How can a small protein grip a surface where charged and greasy side chains lie close together? Covering a nonpolar patch is usually favorable, but covering a charge strips away its water, a cost that a well-placed partner must repay. Our target, a DUF6879 domain-containing protein from Streptacidiphilus, poses this problem to a 63-residue minibinder. Every structure and outcome here is a model's prediction, not a measurement.

Target sequence: MLVPFAEISNRFTDFEHTAWRLESRKQYATDLESPRFAAFRETGRLPDQPGHHAWVANVLRQLDQGKTFGRVRILDEPLTDNQRFLLASSLESPEDIRVLTRSKAKGLELPDEDVWIFDSKTIARLVFDDQDRTLGVEITENAAEVLRVCQIRDAARHFAVPAREFAAALPSEA

Starting binder: SFLDNADVSEDMMDSLIGLIIMKDELQELMESGDEENKEEIDKLKEEYEKYYEQMKEMYKDLQ

Structure prediction before any mutation:
């Protein structure tokens, strides 16, 4: 059953040990249409986003309790404009955000899925239409799906590099 | 409401969840009825309303 993303908001406070996300798409339509993206393309700088402080405060609160909170972003070679934007956004987060190139993700046989997994128990899979717009989230605790996503997480986390390291190694573009 | 129906941008997703968490926290404090929390409630409410209106204005054309 497909539910709005807001329905999983409490999982970002209530998880006991781990929250982890895989990001796999080349682009997200609503990003490309956003004023923050437009400003980034024009200036190379991210304008402030209201509510970002609330997210950061929550992440720090969970980390202070000894929980893990992270994600892997799969990026193309060369980066899409959306991926350059998201990489820049990664540098504003206290999460454990890591990067894996598309070619390496394919070598690891990682799927083209966007998922959150909480406590190695609950999966929230983001569902998109054929125009890269989010339709909602499917929630499952199916044991076979949980095992599959845990294996994806383990492989991705092992080989991915910290976003700050990846960004620092990129050539400057004029 | 904006928070319930916003098309989830990958970049804005975190901020939307952050606002929802603030809203839920504010509601819990208000429902407690504890006078010790009055200053915290007033501060959190002012911050929430400011960020909510700023996000709503920033993304109004995506609705």
């Amino acid at each position: 059953m497909l539910v709005p993303f807001a329905e999983i908001s409490n999982r970002f406070t209530d998880f006991e040990h781990t929250a982890w996300r895989l990001e796999s798409r080349k682009q997200y339509a609503t990003d490309l249409e956003s004023p923050r993206f437009a400003a980034f393309r024009e200036t190379g700088r991210l304008p402030d986003q209201p509510g970002h402080h609330a997210w950061v405060a929550n992440v720090l609160r969970q980390l202070d309790q000894g929980k893990t909170f992270g994600r892997v972003r799969i990026l193309d070679e060369p980066l899409t404009d959306n991926q350059r934007f998201l990489l820049a956004s990664s540098l504003e987060s206290p999460e454990d955000i890591r990067v894996l190139t598309r070619s390496k993700a394919k070598g690891l046989e990682l799927p083209d899925e966007d998922v959150w997994i909480f406590d190695s128990k609950t999966i929230a899979r983001l569902v998109f239409d054929d125009q890269d717009r989010t339709l909602g989230v499917e929630i499952t605790e199916n044991a076979a799906e949980v095992l599959r996503v845990c294996q994806i997480r383990d492989a991705a986390r092992h080989f991915a590099v910290p976003a700050r390291e990846f960004a620092a190694a990129l050539p400057s573009e004029a | 409401s904006f928070l319930d129906n916003a098309d989830v941008s990958e970049d804005m997703m975190d901020s939307l969840i952050g606002l929802i968490i603030m809203k839920d926290e504010l509601q819990e404090l208000m429902e407690s009825g504890d006078e010790e929390n009055k200053e915290e409630i007033d501060k959190l409410k002012e911050e929430y309303e400011k960020y909510y209106e700023q996000m709503k204005e920033m993304y109004k054309d995506l609705q």

The binder meets the target with a loop and two helices. Each step is compared with the parent sequence, meaning the best design so far.

## Step 1: M12Q

If we introduce M12Q in helix 1, should we expect the binder to improve?

Prediction: No, expect a decline. Methionine only grazes the target's Q49, and glutamine sits just as loosely near D31, S34 and Q49. The cost may be indirect, since the binder's M55 loses its packing against Q49, and its Y59 loses contacts with the target's P35 and Q49. M12 stays.

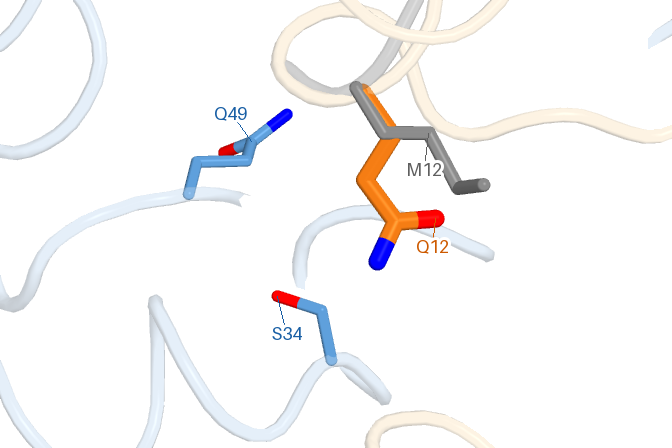
M12Q near the target's S34 and Q49, with the old side chain gray, the new one orange and target residues blue. Only one of the repeated predictions is pictured each time, with dashes for its possible hydrogen bonds; the text follows the consensus of the predictions, so the two can differ.

## Step 2: L19E

Is binding better after L19E in helix 1, or not?

Prediction: It is far worse. Leucine rests against the target's G51, whereas the glutamate variant cannot be placed reliably. A charge is plausibly a poor cover for glycine, which has no side chain to compensate it. L19 stays.

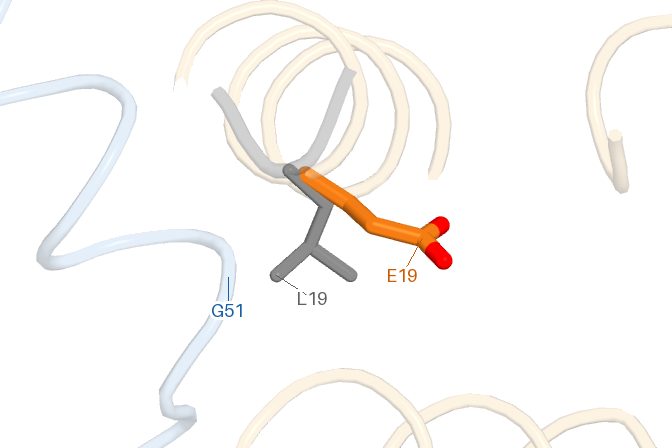
L19E near the target's G51.

## Step 3: D11H

Could the loop mutation D11H weaken the interaction with the target?

Prediction: Yes, it likely weakens it greatly. Aspartate forms a salt bridge with the target's R36, hydrogen-bonds to S89, lies against F85 and bonds through its backbone to D31. Histidine yields no dependable bound structure, probably because a larger, mostly neutral ring cannot serve this network. D11 stays.

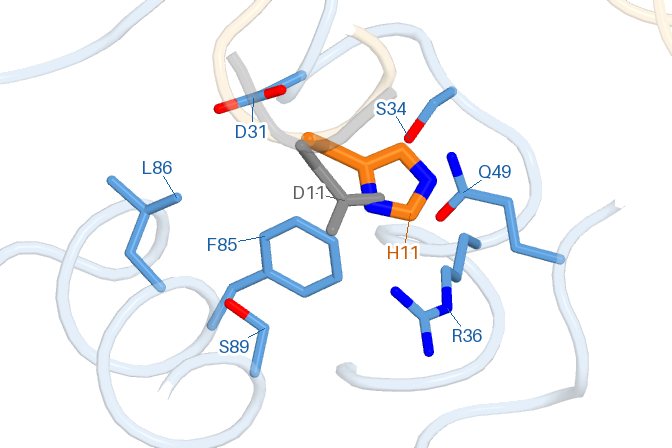
D11H among the target's D31, R36, F85 and S89.

## Step 4: I21F

Should we expect an improvement if we introduce I21F in helix 1?

Prediction: Yes, improvement is expected. Both side chains touch the target's T13 and N58, but the broad ring may cover them more fully. The binder's M22 also gains packing against the target's H53, although binder S15 loses some contacts. F21 joins the parent sequence.

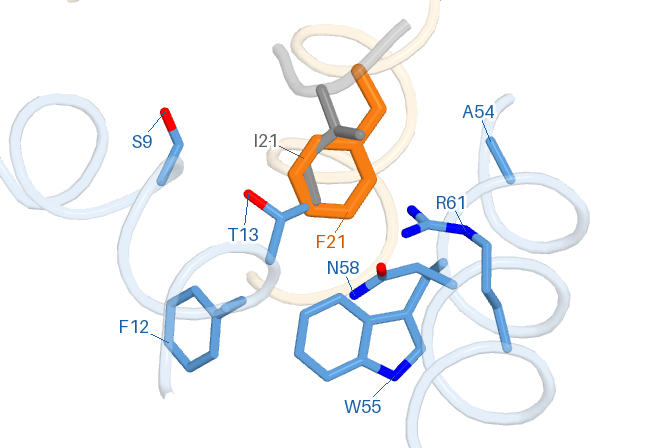
I21F near the target's T13, A54, W55 and N58.

## Step 5: E10P

Is binding better after E10P in the loop, or not?

Prediction: Better, yes. Glutamate forms salt bridges with the target's R21 and R71, but also sits near its acidic E23 and D114. Proline gives up the bridges and a backbone hydrogen bond to the target's D31, while still nestling against E23, Y28 and L86. Less repulsion and a stiffer loop may outweigh those losses. P10 is carried forward.

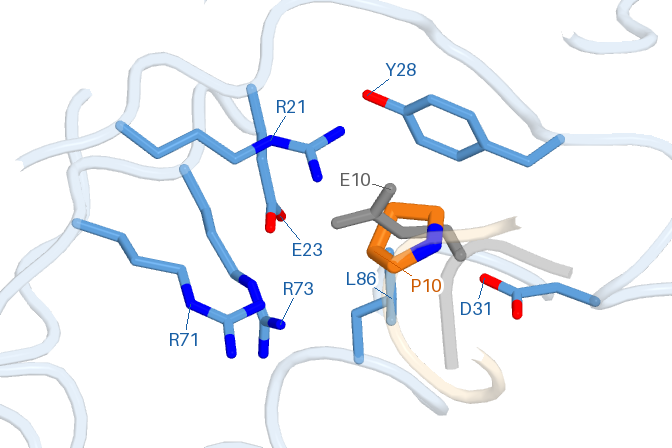
E10P among the target's R21, E23, Y28, R71 and L86.

## Step 6: D4Y

Could D4Y, near the binder's N-terminus, weaken the interaction?

Prediction: Unlikely; it should stay similar. Aspartate skims the target's P4 and A6. Tyrosine settles against A6, but the binder's I20 loses its own contact there, so gains and losses may cancel. D4 stays.

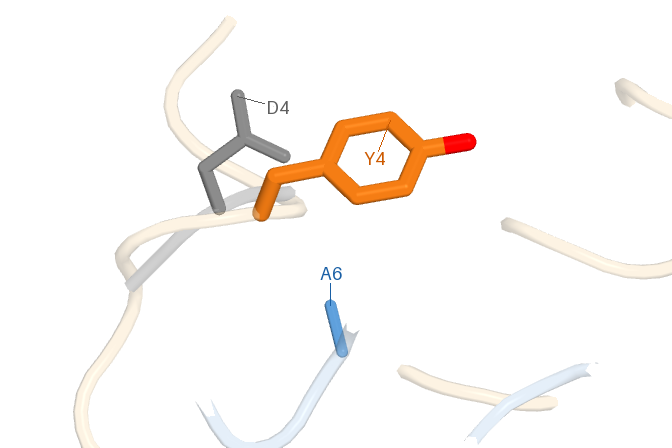
D4Y near the target's A6.

## Step 7: S9L

If we introduce S9L in the binder's loop, should we expect an improvement?

Prediction: No, expect a steep decline. Serine tucks against the target's T30 and D31 and hydrogen-bonds to D31. With leucine, no trustworthy placement emerges. Its bulk and lack of a hydroxyl probably suit this close polar contact poorly. Serine stays.

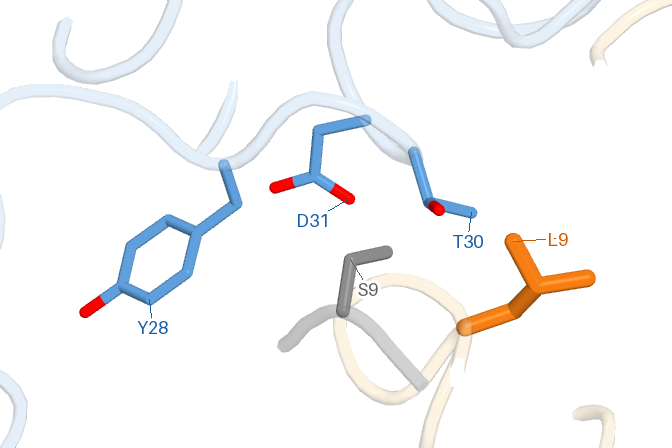
S9L, with the variant laid onto the earlier design's pose, near the target's Y28, T30 and D31.

## Step 8: M22L and L62S

Is binding better after M22L in helix 1 together with L62S in helix 2?

Prediction: Not better; about the same. Binder position 22 keeps the target's A54 but loses H53, while position 62 keeps the target's T30 and adds a hydrogen bond to E33. The mutations may offset each other, or both may matter little. Neither is kept.

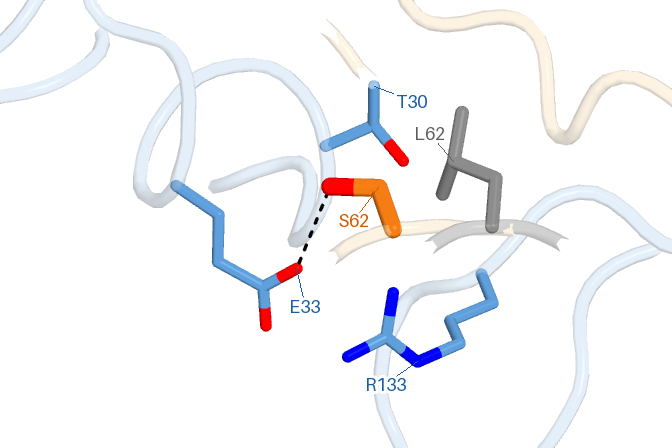
L62S near the target's T30, E33 and R133.

## Step 9: D7I and I20L

Could D7I in the loop, with I20L in helix 1, weaken the interaction?

Prediction: Yes, it likely does. Aspartate forms a salt bridge with the target's R133 and hydrogen-bonds to T30 and T134; isoleucine merely brushes T30 and T134. Binder position 20 keeps the target's A6 but loses the target's S9. The missing polar bonds are a plausible cause, though neither mutation is tested alone. Both are dropped.

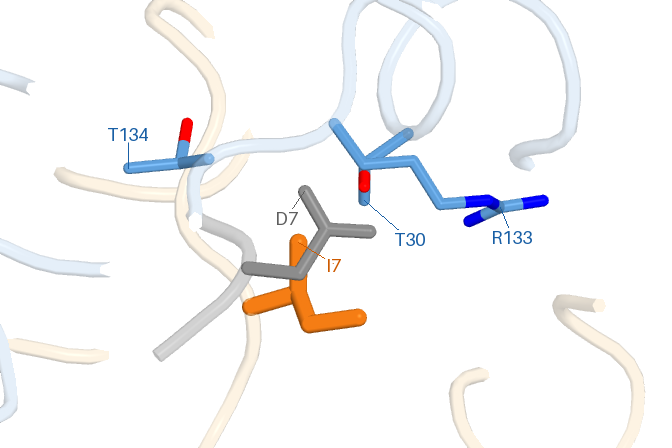
D7I near the target's T30, R133 and T134.

## Step 10: L62V

Should we expect L62V, near the C-terminus, to improve the binder?

Prediction: No, expect no meaningful change. Valine touches the target's T30, as leucine does, and adds E33, while the binder's D14 and S15 lose contacts. The shape of this side chain seems to matter little. L62 stays.

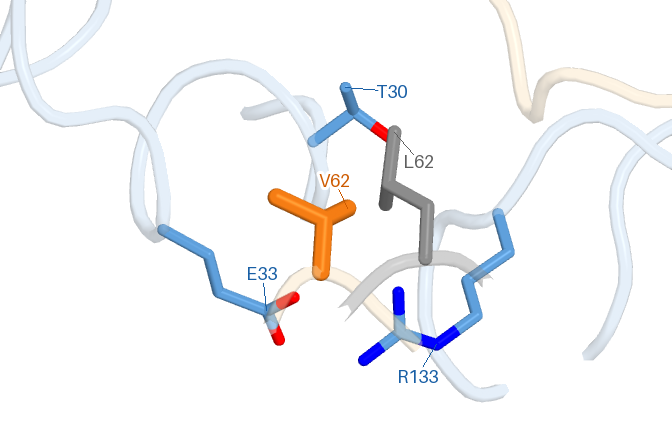
L62V, with the old binder laid onto the new pose, near the target's T30, E33 and R133.

## Step 11: M13E and D14P

Is binding better after M13E and D14P, early in helix 1, or not?

Prediction: Better, yes. Binder position 13 keeps the target's F5 and trades W55 and W116 for a salt bridge with R21. Position 14 keeps the target's W55 and loses H52 and a salt bridge with R71, but no longer holds a negative charge near the target's E95. Proline is often tolerated in a helix's first turn. Better charge placement may explain the gain, but we cannot credit either mutation alone. Both enter the parent sequence.

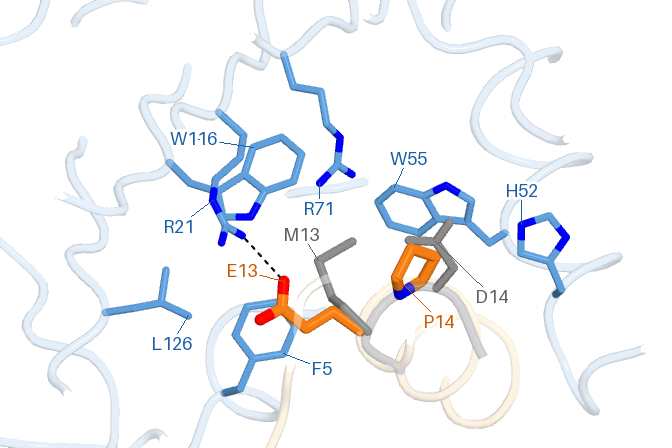
M13E and D14P among the target's F5, R21, W55, R71 and W116.

## Step 12: L3I and S9H

Could the binder's loop mutations L3I and S9H weaken the interaction?

Prediction: Yes, and probably severely. Either residue at position 3 hardly reaches the target's A6. Histidine retains serine's packing against the target's T30 and D31 and a hydrogen bond to D31, but loses the bond to that residue's backbone. These modest changes do not explain so large a drop. Together with S9L, the result suggests that position 9 has little room, although L3I cannot be ruled out. Neither is kept.

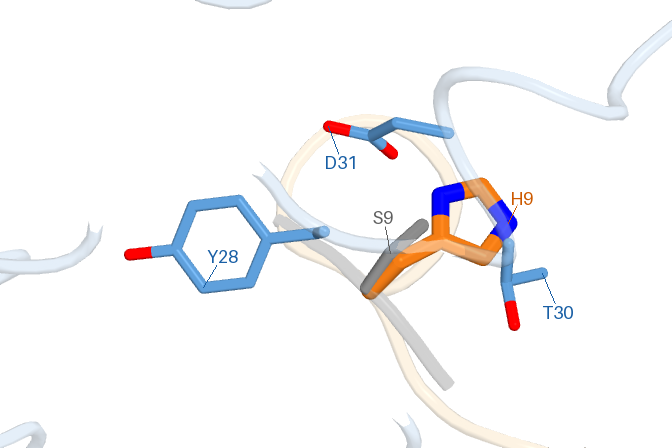
S9H near the target's Y28, T30 and D31.

## Step 13: M55F

If we introduce M55F in helix 2, should the binder improve?

Prediction: No, expect little change. Both side chains lie against the target's P50, and polar contacts elsewhere are both gained and lost. Either nonpolar group seems adequate here. M55 stays.

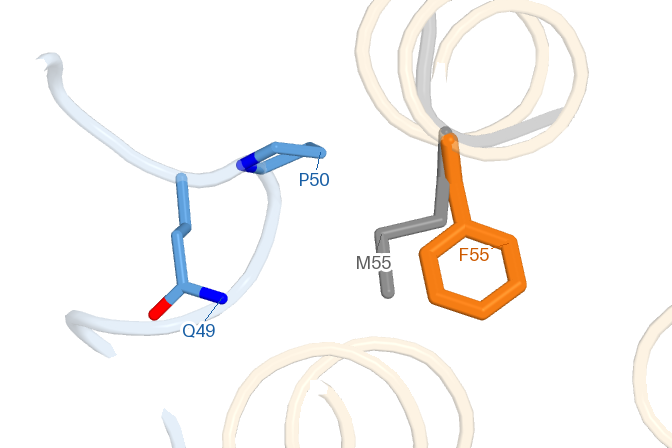
M55F near the target's Q49 and P50.

## Step 14: L62M

Is binding better after L62M, or not?

Prediction: Not better; essentially unchanged. Leucine touches the target's T30 and E33 in this parent sequence, and methionine touches only T30. As with serine and valine, the position appears tolerant. L62 stays.

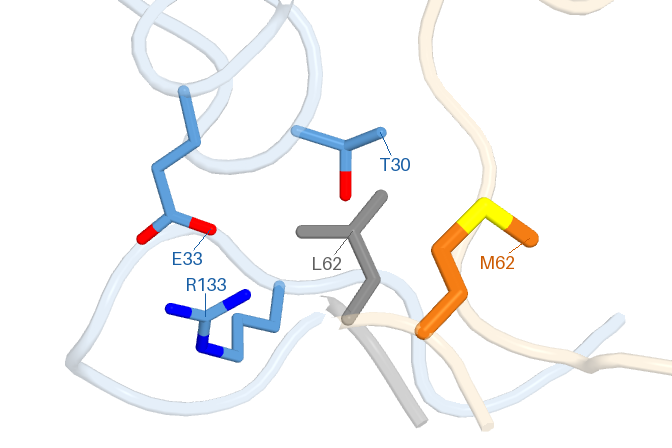
L62M near the target's T30, E33 and R133.

## Step 15: M12Q

Could M12Q weaken the interaction in the current parent sequence?

Prediction: Yes, it likely weakens it again. Both residues only graze the target's T30, D31 and Q49. As in step 1, the binder's Y59 loses its hydrogen bond to the target's Q49, which here bonds to binder D11. Methionine may help position its neighbors, and it stays.

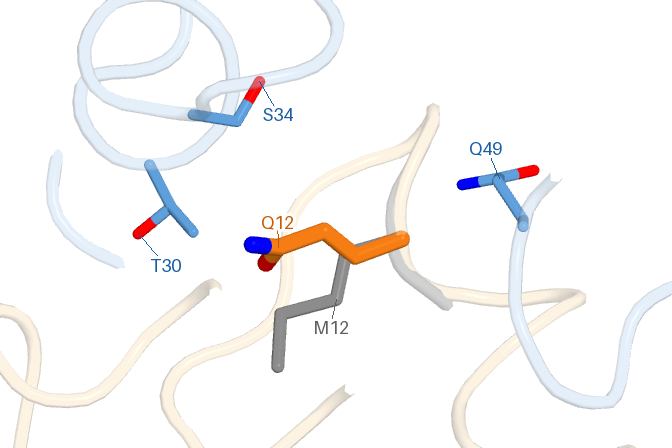
M12Q near the target's T30, S34 and Q49.

## Step 16: V8L

If we introduce V8L in the loop, should we expect an improvement?

Prediction: No, expect a decline. Leucine keeps valine's contact with the target's F5 and its backbone hydrogen bond to T134, but loses the packing against T134. Next door, binder D7 loses a hydrogen bond to the target's T30 and packing against R133. The longer side chain may nudge the loop out of place. V8 stays.

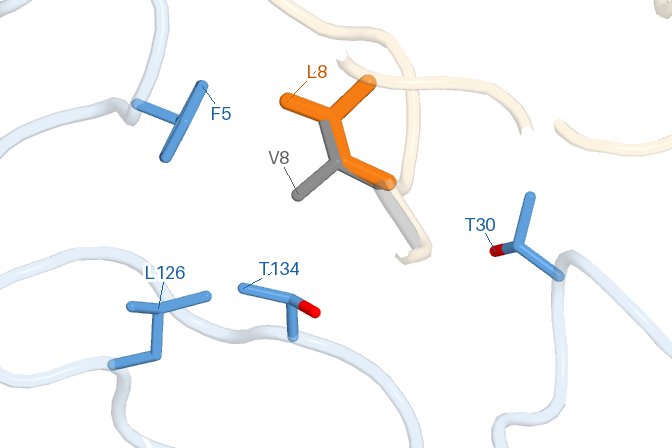
V8L among the target's F5, T30, L126 and T134.

## Step 17: E13F

Is binding better after E13F in helix 1, or not?

Prediction: Not better; about the same. Phenylalanine keeps the target's F5, gives up the salt bridge with R21 and gains packing against W55, R71 and W116. The added packing seems to balance the lost charge pair. E13 stays.

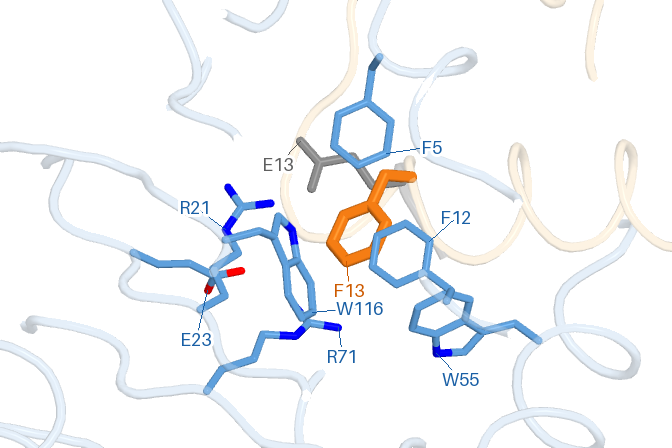
E13F among the target's F5, R21, W55, R71 and W116.

## What the target wants

The best design comes from step 11. It carries E10P, M13E, D14P and I21F, and is predicted to bind far better than the start, with a confidently modelled interface.

Final binder: SFLDNADVSPDMEPSLIGLIFMKDELQELMESGDEENKEEIDKLKEEYEKYYEQMKEMYKDLQ

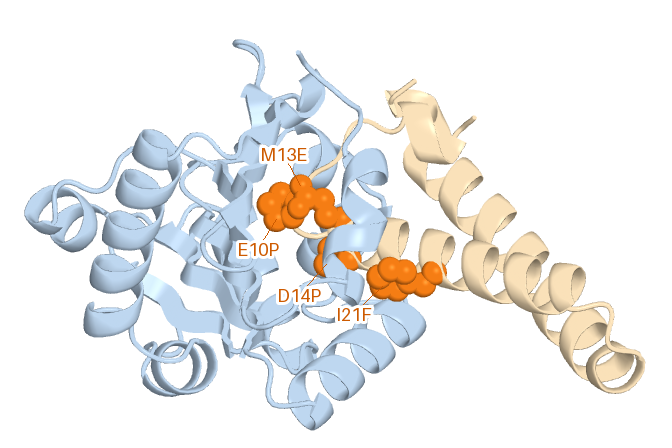
The final complex, with the target pale blue, the binder pale orange and side chains that differ from the start as orange spheres.

The predictions favor a closely fitted loop at binder positions 7 to 11. Aspartates at 7 and 11 meet the target's R133 and R36, a compact valine at 8 lies against its F5 and T134, and a small serine at 9 bonds to its D31. Proline is favored at 10 and, alongside M13E, at 14, in both cases replacing an acid that sits near acidic target residues.

Along helix 1, they favor methionine at 12, leucine over glutamate at 19 and an aromatic ring at 21. Position 13 accepts either a salt bridge or aromatic packing. The binder's I17 covers the target's F5, F12 and W55, though no mutation tests it. Helix 2 appears more forgiving at 55 and 62.

Above all, the predictions argue against enlarging binder positions 8 and 9, removing the loop's aspartates at 7 and 11, or setting a negative charge against the target's G51.